Designing a minibinder for odorant-binding protein 14

The target is odorant-binding protein 14 from Pentatomidae, the stink bugs. Its site runs from a helix bearing I23 and E24, through a loop containing D37, to a helix bearing G39, T40, L42 and L43, and also takes in the stretch from E86 to L93.

Target sequence: MLYIQLLFAVGLLSAHLASSANIEDALAACGKTFGVDAGTALLNAKDPAFLEKNKCYLACVIEKRDGFKADGSIDKEKDKQLLQEEEKLTENLKKKYLKATDDCDGSAKADKCETAYEYIKCKETKVAGN

Starting binder, 77 residues: SLSEEERRRLQAQGERLVRQRVPEAKQDQAIVLIRFFYSEPRLEPIPGGDPDSLLALFQRNLNDPQAFAEALVRRFQ

Computed backbone of the complex, before any changes:
């Protein structure tokens, strides 16, 4: 019984400490891998040419933040949680991104890079149009 | 090497300048950038990268939030 209680306590602490990477750490780690500066990514997130060139960078960021389901589709519940928690977003942007999460197709494509690209392109288009 | 208190103060100054100087339609994006660069952990420029990137510009103006905010204003005019 004591071993089981210890395993539960360690599991709870581990789940608490195993939060998804914050956006800064994800952008930095994936940027190092793909040669993409975080400032450049944030400025160019609405540019379709940037997104198309950097599909696997986008997938890397989503994956660091636990944003894929096991089947390779976007975990929209996780995405909504991350958006709600993101203190860097203004209230206006949170509302727009939450709506875009509802409106955009997150189903798995040929691979995670294509899935990320199509999803983010859709969301950024809807945020910019509104 | 800024303390957490100094970063929060400089961030607040940058956001105020954005709200005063950046066109309203672009203020949200500029505020996200201010918050991103002053948050923890801090990012380092990619070695050999673009010296005119926003991250490189931020690092050069770490102790001068007015200069950085004005550079953002120019980017968002």

Every structure and binding effect here is computed; none comes from a measurement. All replacements are in the binder.

1. True or false: relative to the starting design, I to V at position 31 and I to L at position 46 are predicted to favor binding. True. The binder's V31, in helix 2, still rests on target T90, and its loop residue L46 still covers target G35, V36 and D37. Binder R35 gains a hydrogen bond to the target's K88 backbone, which may help, but the largely unchanged contacts explain little. Both replacements are carried forward.

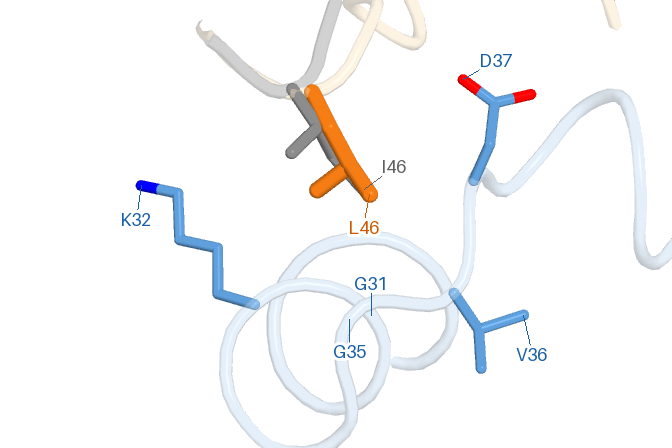
I to L at position 46 beside target G35, V36 and D37, with the old side chain gray, the new one orange and target residues blue. In every panel, a dashed line is a polar contact in that particular model; some don't hold up in repeat predictions, and the text doesn't count them.

2. True or false: D to Y at position 28, L to V at 33, F to Y at 37 and R to Q at 75 weaken predicted binding compared with the best design so far. True, greatly, and no reliable pose emerges. Binder D28 had hydrogen-bonded to target T90 and N92, while binder L33 and F37 lay against target L42 and G39. Losing aspartate's compact hydrogen-bond acceptor may matter, but the four effects cannot be separated.

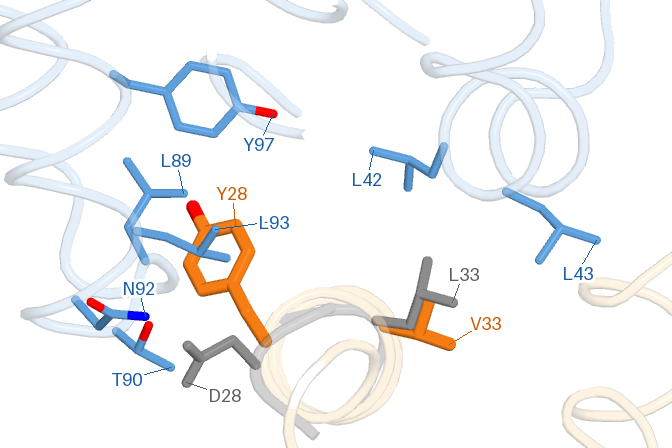
D to Y at position 28 and L to V at 33, laid onto the earlier pose near target L42, T90 and N92.

3. Do F to H at position 36 and L to I at 43 favor binding or disfavor it? They strongly disfavor it in the prediction. Binder H36, in helix 2, keeps phenylalanine's contacts with target I23, L42 and K88 and adds a hydrogen bond to E24. The binder's loop residue I43 still meets target E24 and A38. Little is visibly lost, though a polar ring may suit this partly hydrophobic patch poorly.

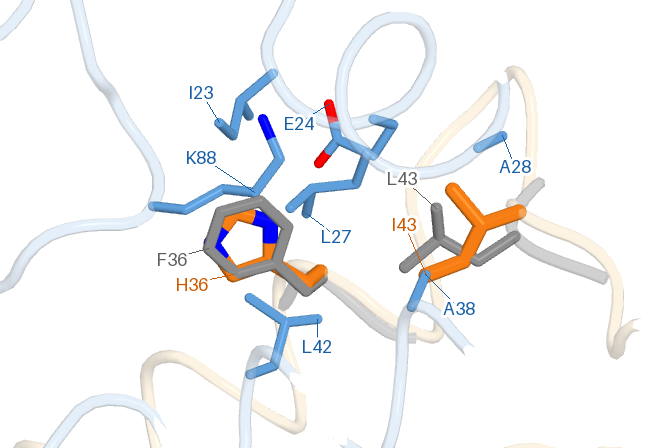
F to H at position 36 and L to I at 43, near target I23, E24, A38, L42 and K88.

4. True or false: a variant with L to I at position 33, L to G at 55, Q to R at 59 and R to L at 75 would outperform the best design so far. True, it is predicted to bind better. In binder helix 3, G55 trades leucine's packing on target A38 and G39 for a backbone hydrogen bond to T40. Binder R59 forms a salt bridge with target D37, where glutamine had no lasting contact. Binder I33 and L75 both pack against target L43. Closer approach, charge pairing and hydrophobic cover may each contribute. All four are carried forward.

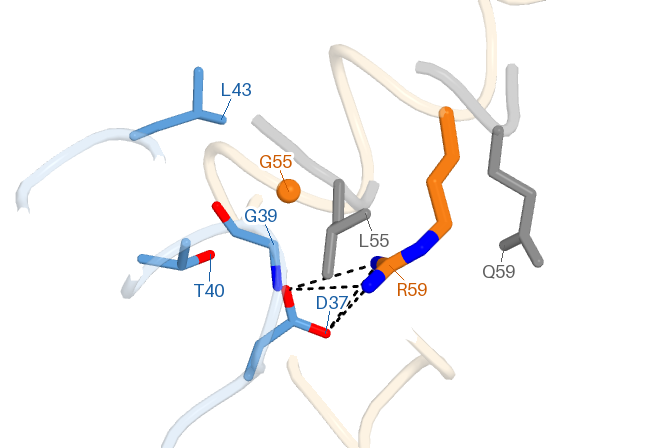
L to G at position 55 and Q to R at 59 near target D37, G39 and T40, with the old binder laid onto the new pose.

5. Is a variant with E to Y at position 44 and L to V at 46 worth synthesizing for tighter binding? No, it is expected to bind much worse. Binder Y44 finds target A38, G39 and L42, which glutamate hardly reached, but the pose shifts. Binder V46 loses leucine's packing on target K32, G35, V36 and D37 and its backbone hydrogen bond to D37. Valine may be too short to hold the loop there.

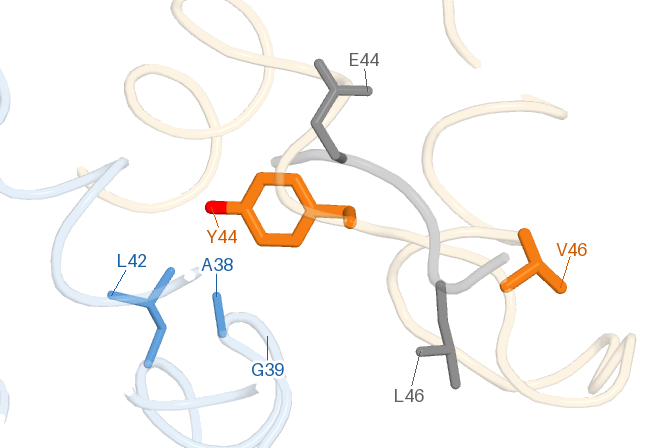
L to V at position 46 and E to Y at 44 near target A38, G39 and L42, with the old binder laid onto the new pose.

6. Do D to V at position 28, F to A at 37, E to F at 44 and F to V at 76 damage binding? They do, severely, in the prediction, and the binder's placement becomes uncertain. Valine cannot make binder D28's side-chain hydrogen bonds. Shrinking binder F37 and F76 also removes rings that covered target G39, L42, L43 and K46. Any of these could be responsible.

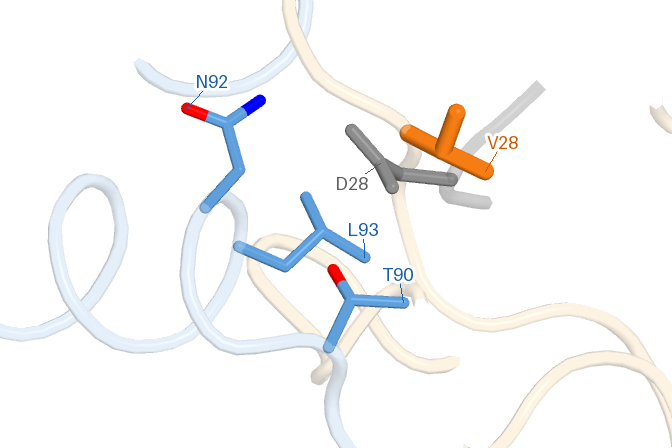
D to V at position 28, laid onto the earlier pose near target T90, N92 and L93.

7. True or false: F to K at position 36 and G to Y at 55 would favor binding. False; they are predicted to disfavor it strongly. Binder K36 gains a salt bridge with target E24 but leaves I23 and E86. Binder Y55 packs on target D37 and G39 but loses the hydrogen bond to T40. The new charge pair apparently cannot offset these losses.

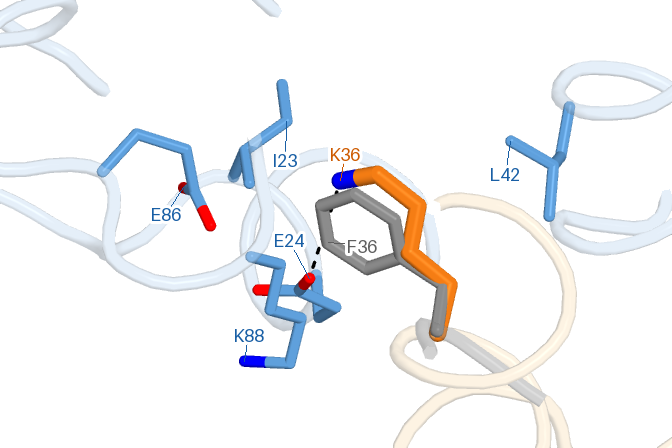
F to K at position 36 among target I23, E24, L42, E86 and K88.

8. True or false: V to I at position 31, L to P at 46, G to I at 55 and R to Q at 59 weaken binding. True, predicted binding falls steeply. Binder I31 still touches target T90, but binder P46 retains only packing on target D37; proline has no backbone NH to donate. The T40 hydrogen bond and D37 salt bridge with the target vanish too, so several anchors go together.

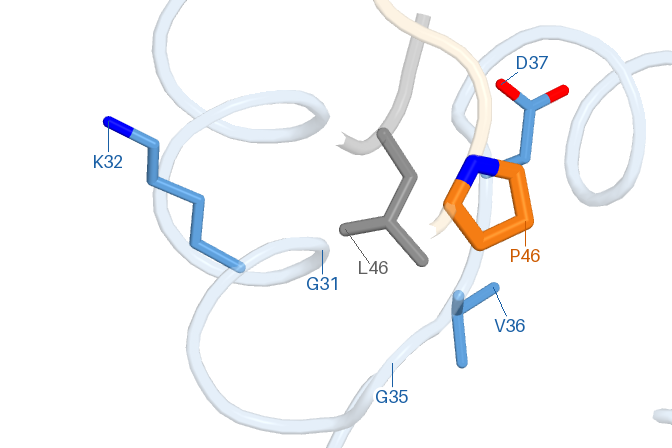
L to P at position 46 beside target K32, G35, V36 and D37.

9. Do F to L at position 36 and R to S at 59 favor binding or disfavor it? They are computed to disfavor it heavily. Binder L36 keeps target E24, L42 and K88 but misses I23 and E86, suggesting that hydrophobicity without the ring's reach is insufficient. Binder S59, short and neutral, also gives up the salt bridge to target D37.

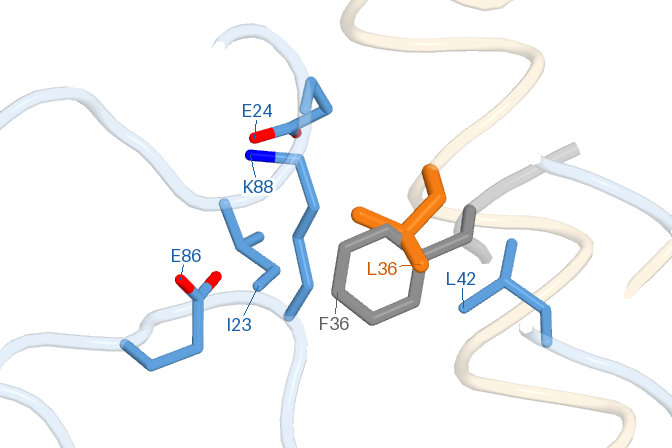
F to L at position 36 among target I23, E24, L42, E86 and K88.

10. True or false: a variant with F to I at position 37, L to V at 43, G to V at 55 and R to Q at 59 would outperform the best design so far. False, its predicted binding is far poorer. The pose moves, binder I37 leaves target G39, L42 and L43, and binder V43 keeps only target E24. The smaller side chains probably underfill the interface, while the bonds to target T40 and D37 from helix 3 also disappear.

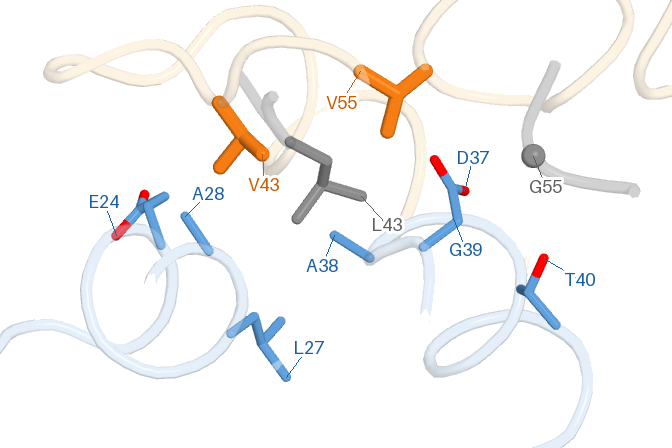
L to V at position 43 and G to V at 55, near target E24, A38 and T40.

11. Is a variant with R to Y at position 35, L to F at 54, F to L at 58 and L to A at 75 worth making? No, it is predicted to bind far worse. Binder Y35 rests on target K88 without arginine's hydrogen bond to its backbone. Binder F54 and A75 still touch target L43, but binder L58 no longer does. Both losses are plausible causes.

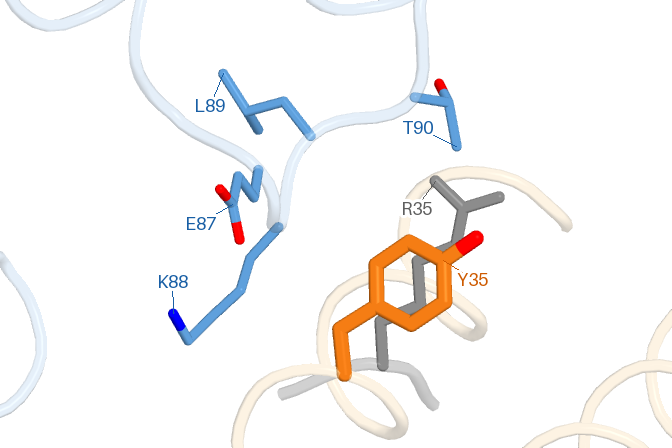
R to Y at position 35 beside target E87, K88, L89 and T90.

12. Do R to N at position 19, D to H at 28, P to L at 41 and L to E at 75 damage binding? They do; modelled binding suffers badly. Binder H28 keeps the hydrogen bond to target T90 but not to N92, and binder L41 loses proline's contact with target E24. Binder E75 puts a charge against the target's hydrophobic L43, probably a poor match. Position 19 had hardly any contact to lose.

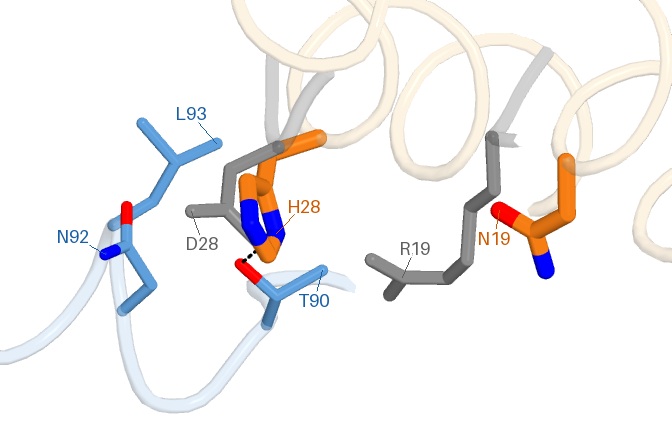
D to H at position 28 and R to N at 19, near target T90, N92 and L93.

13. True or false: F to I at position 36 and L to F at 54 would favor binding. False; the prediction is much worse. Binder F54 adds target G39 to its contact with L43, but binder I36 holds only target L42 and K88, dropping I23, E24 and E86. The branched side chain seems unable to span what the flat ring covered.

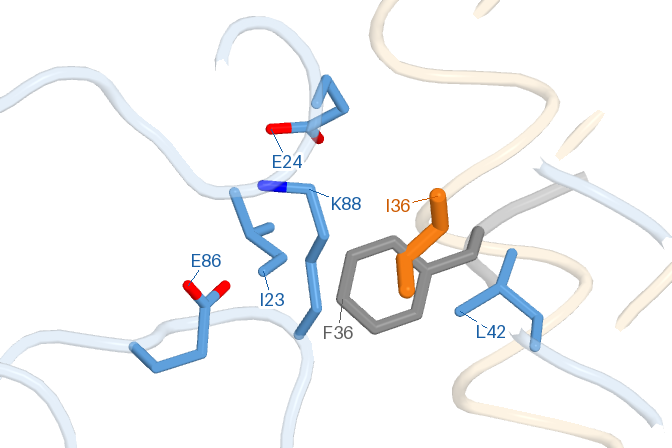
F to I at position 36 among target I23, E24, L42, E86 and K88.

14. True or false: V to W at position 32, P to L at 41, P to H at 45 and G to S at 55 weaken binding. True, by a wide predicted margin. Binder W32 keeps target L89 but exchanges L93 for L42 and K88, and binder S55 hydrogen-bonds to target D37 instead of T40. Neither former proline position holds a contact. The pose shifts, perhaps because tryptophan is bulky or the loop loses rigidity.

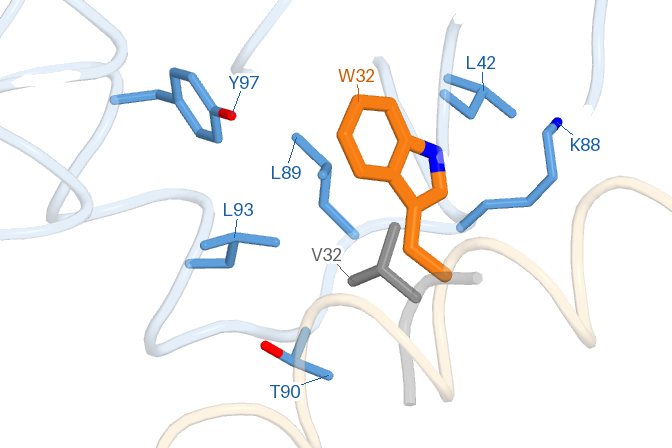
V to W at position 32 among target L42, K88, L89 and L93.

15. Do D to H at position 28, R to I at 42, F to H at 58 and R to E at 59 favor binding or disfavor it? They sharply disfavor predicted binding. Binder H28 again lacks the hydrogen bond to target N92, and binder H58 leaves target L43. Binder E59 has the same charge as target D37 and cannot pair with it. Position 42 was only marginally involved.

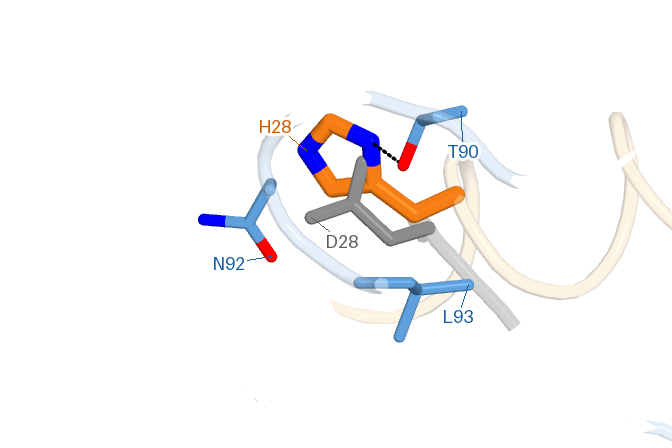
D to H at position 28 beside target T90, N92 and L93.

16. True or false: a variant with R to V at position 19, R to Y at 35, R to K at 42 and R to A at 59 would outperform the best design so far. False, it is expected to fall far short. Binder R19 and R42 only grazed the target, so the likelier causes are binder Y35 losing the hydrogen bond to the target's K88 backbone and binder A59 losing the salt bridge to target D37.

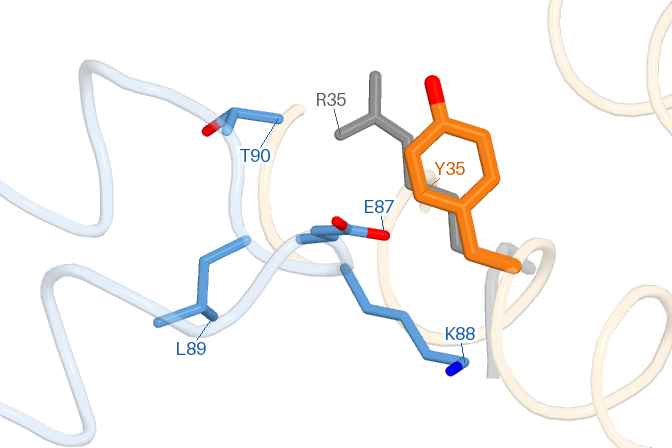
R to Y at position 35 near target K88 and its neighbors E87 and L89.

17. Is a variant with V to E at position 31, F to Y at 36, S to R at 39 and L to F at 43 worth synthesizing? No, its predicted binding is much weaker. Binder Y36 keeps most of phenylalanine's packing and hydrogen-bonds to target E86, while binder F43 spreads over target L27, A38, G39 and L42. However, binder E31 and R39 scarcely reach their former partners, target T90 and K88. Binder E40 pairs with target K88 but nears the like-charged E24. These mixed changes leave the cause unclear.

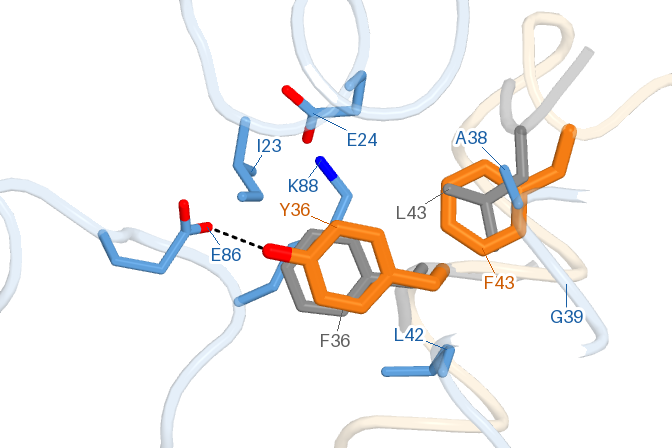
F to Y at position 36 and L to F at 43, near target E24, A38, L42 and E86.

18. Do L to I at position 46 and G to L at 55 damage binding? They do, heavily, according to the prediction. Both restore starting residues. Binder I46 loses target K32, G35 and the backbone hydrogen bond to D37, while binder L55 packs on target D37 and loses the bond to T40. This supports the value of L46 and G55 as a pair without dividing the credit.

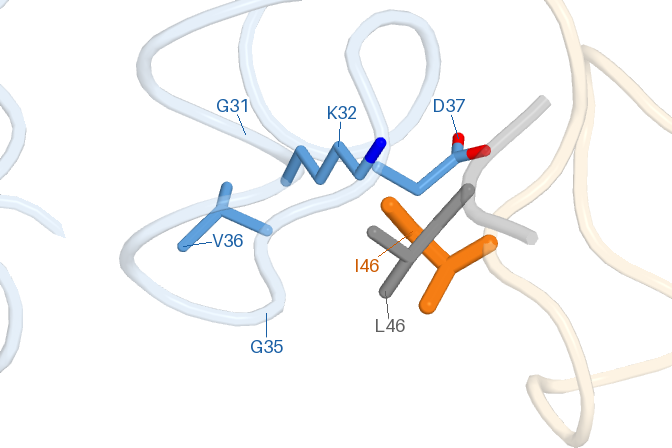
L to I at position 46 beside target K32, G35, V36 and D37.

The best design overall comes from trial 4 and carries V31, I33, L46, G55, R59 and L75. It is predicted to bind far better than the start, with a confidently modelled interface.

Final sequence: SLSEEERRRLQAQGERLVRQRVPEAKQDQAVVIIRFFYSEPRLEPLPGGDPDSLGALFRRNLNDPQAFAEALVRLFQ

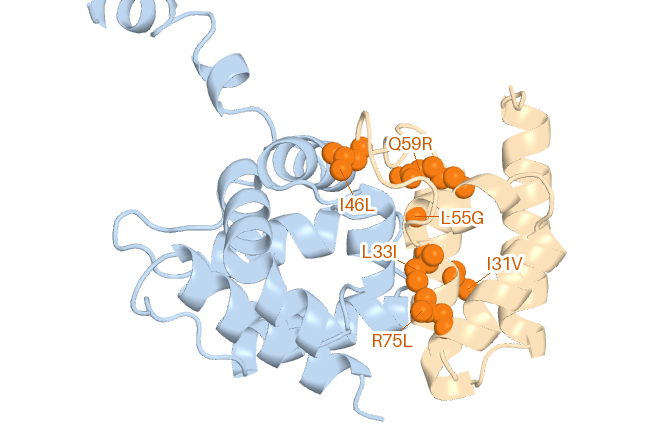
The final complex, with the target pale blue, the binder pale orange and side chains that differ from the start as orange spheres.

No trial changes one position alone, so the target's preferences are inferred. In binder helix 2, the predictions favor aspartate at 28 for target T90 and N92, small hydrophobic residues at 31 and 32 for target T90, L89 and L93, and arginine at 35 for the target's K88 backbone. They favor phenylalanine at 36, spanning target I23, E24, L42, E86 and K88.

In the binder's loop, they favor leucine at 43 against target A38 and L42, and at 46 along target K32 and G35 to D37. In helix 3, they favor glycine at 55, close to target T40, and arginine at 59, paired with target D37. Target L43 appears to want hydrophobic cover from binder I33, F37, L54, F58 and L75.

The predictions argue against shrinking position 36 or making it more polar, adding a side chain at 55, removing the positive charge at 59, and giving up the hydrogen bonds at 28 and 35, even when new contacts appear in exchange.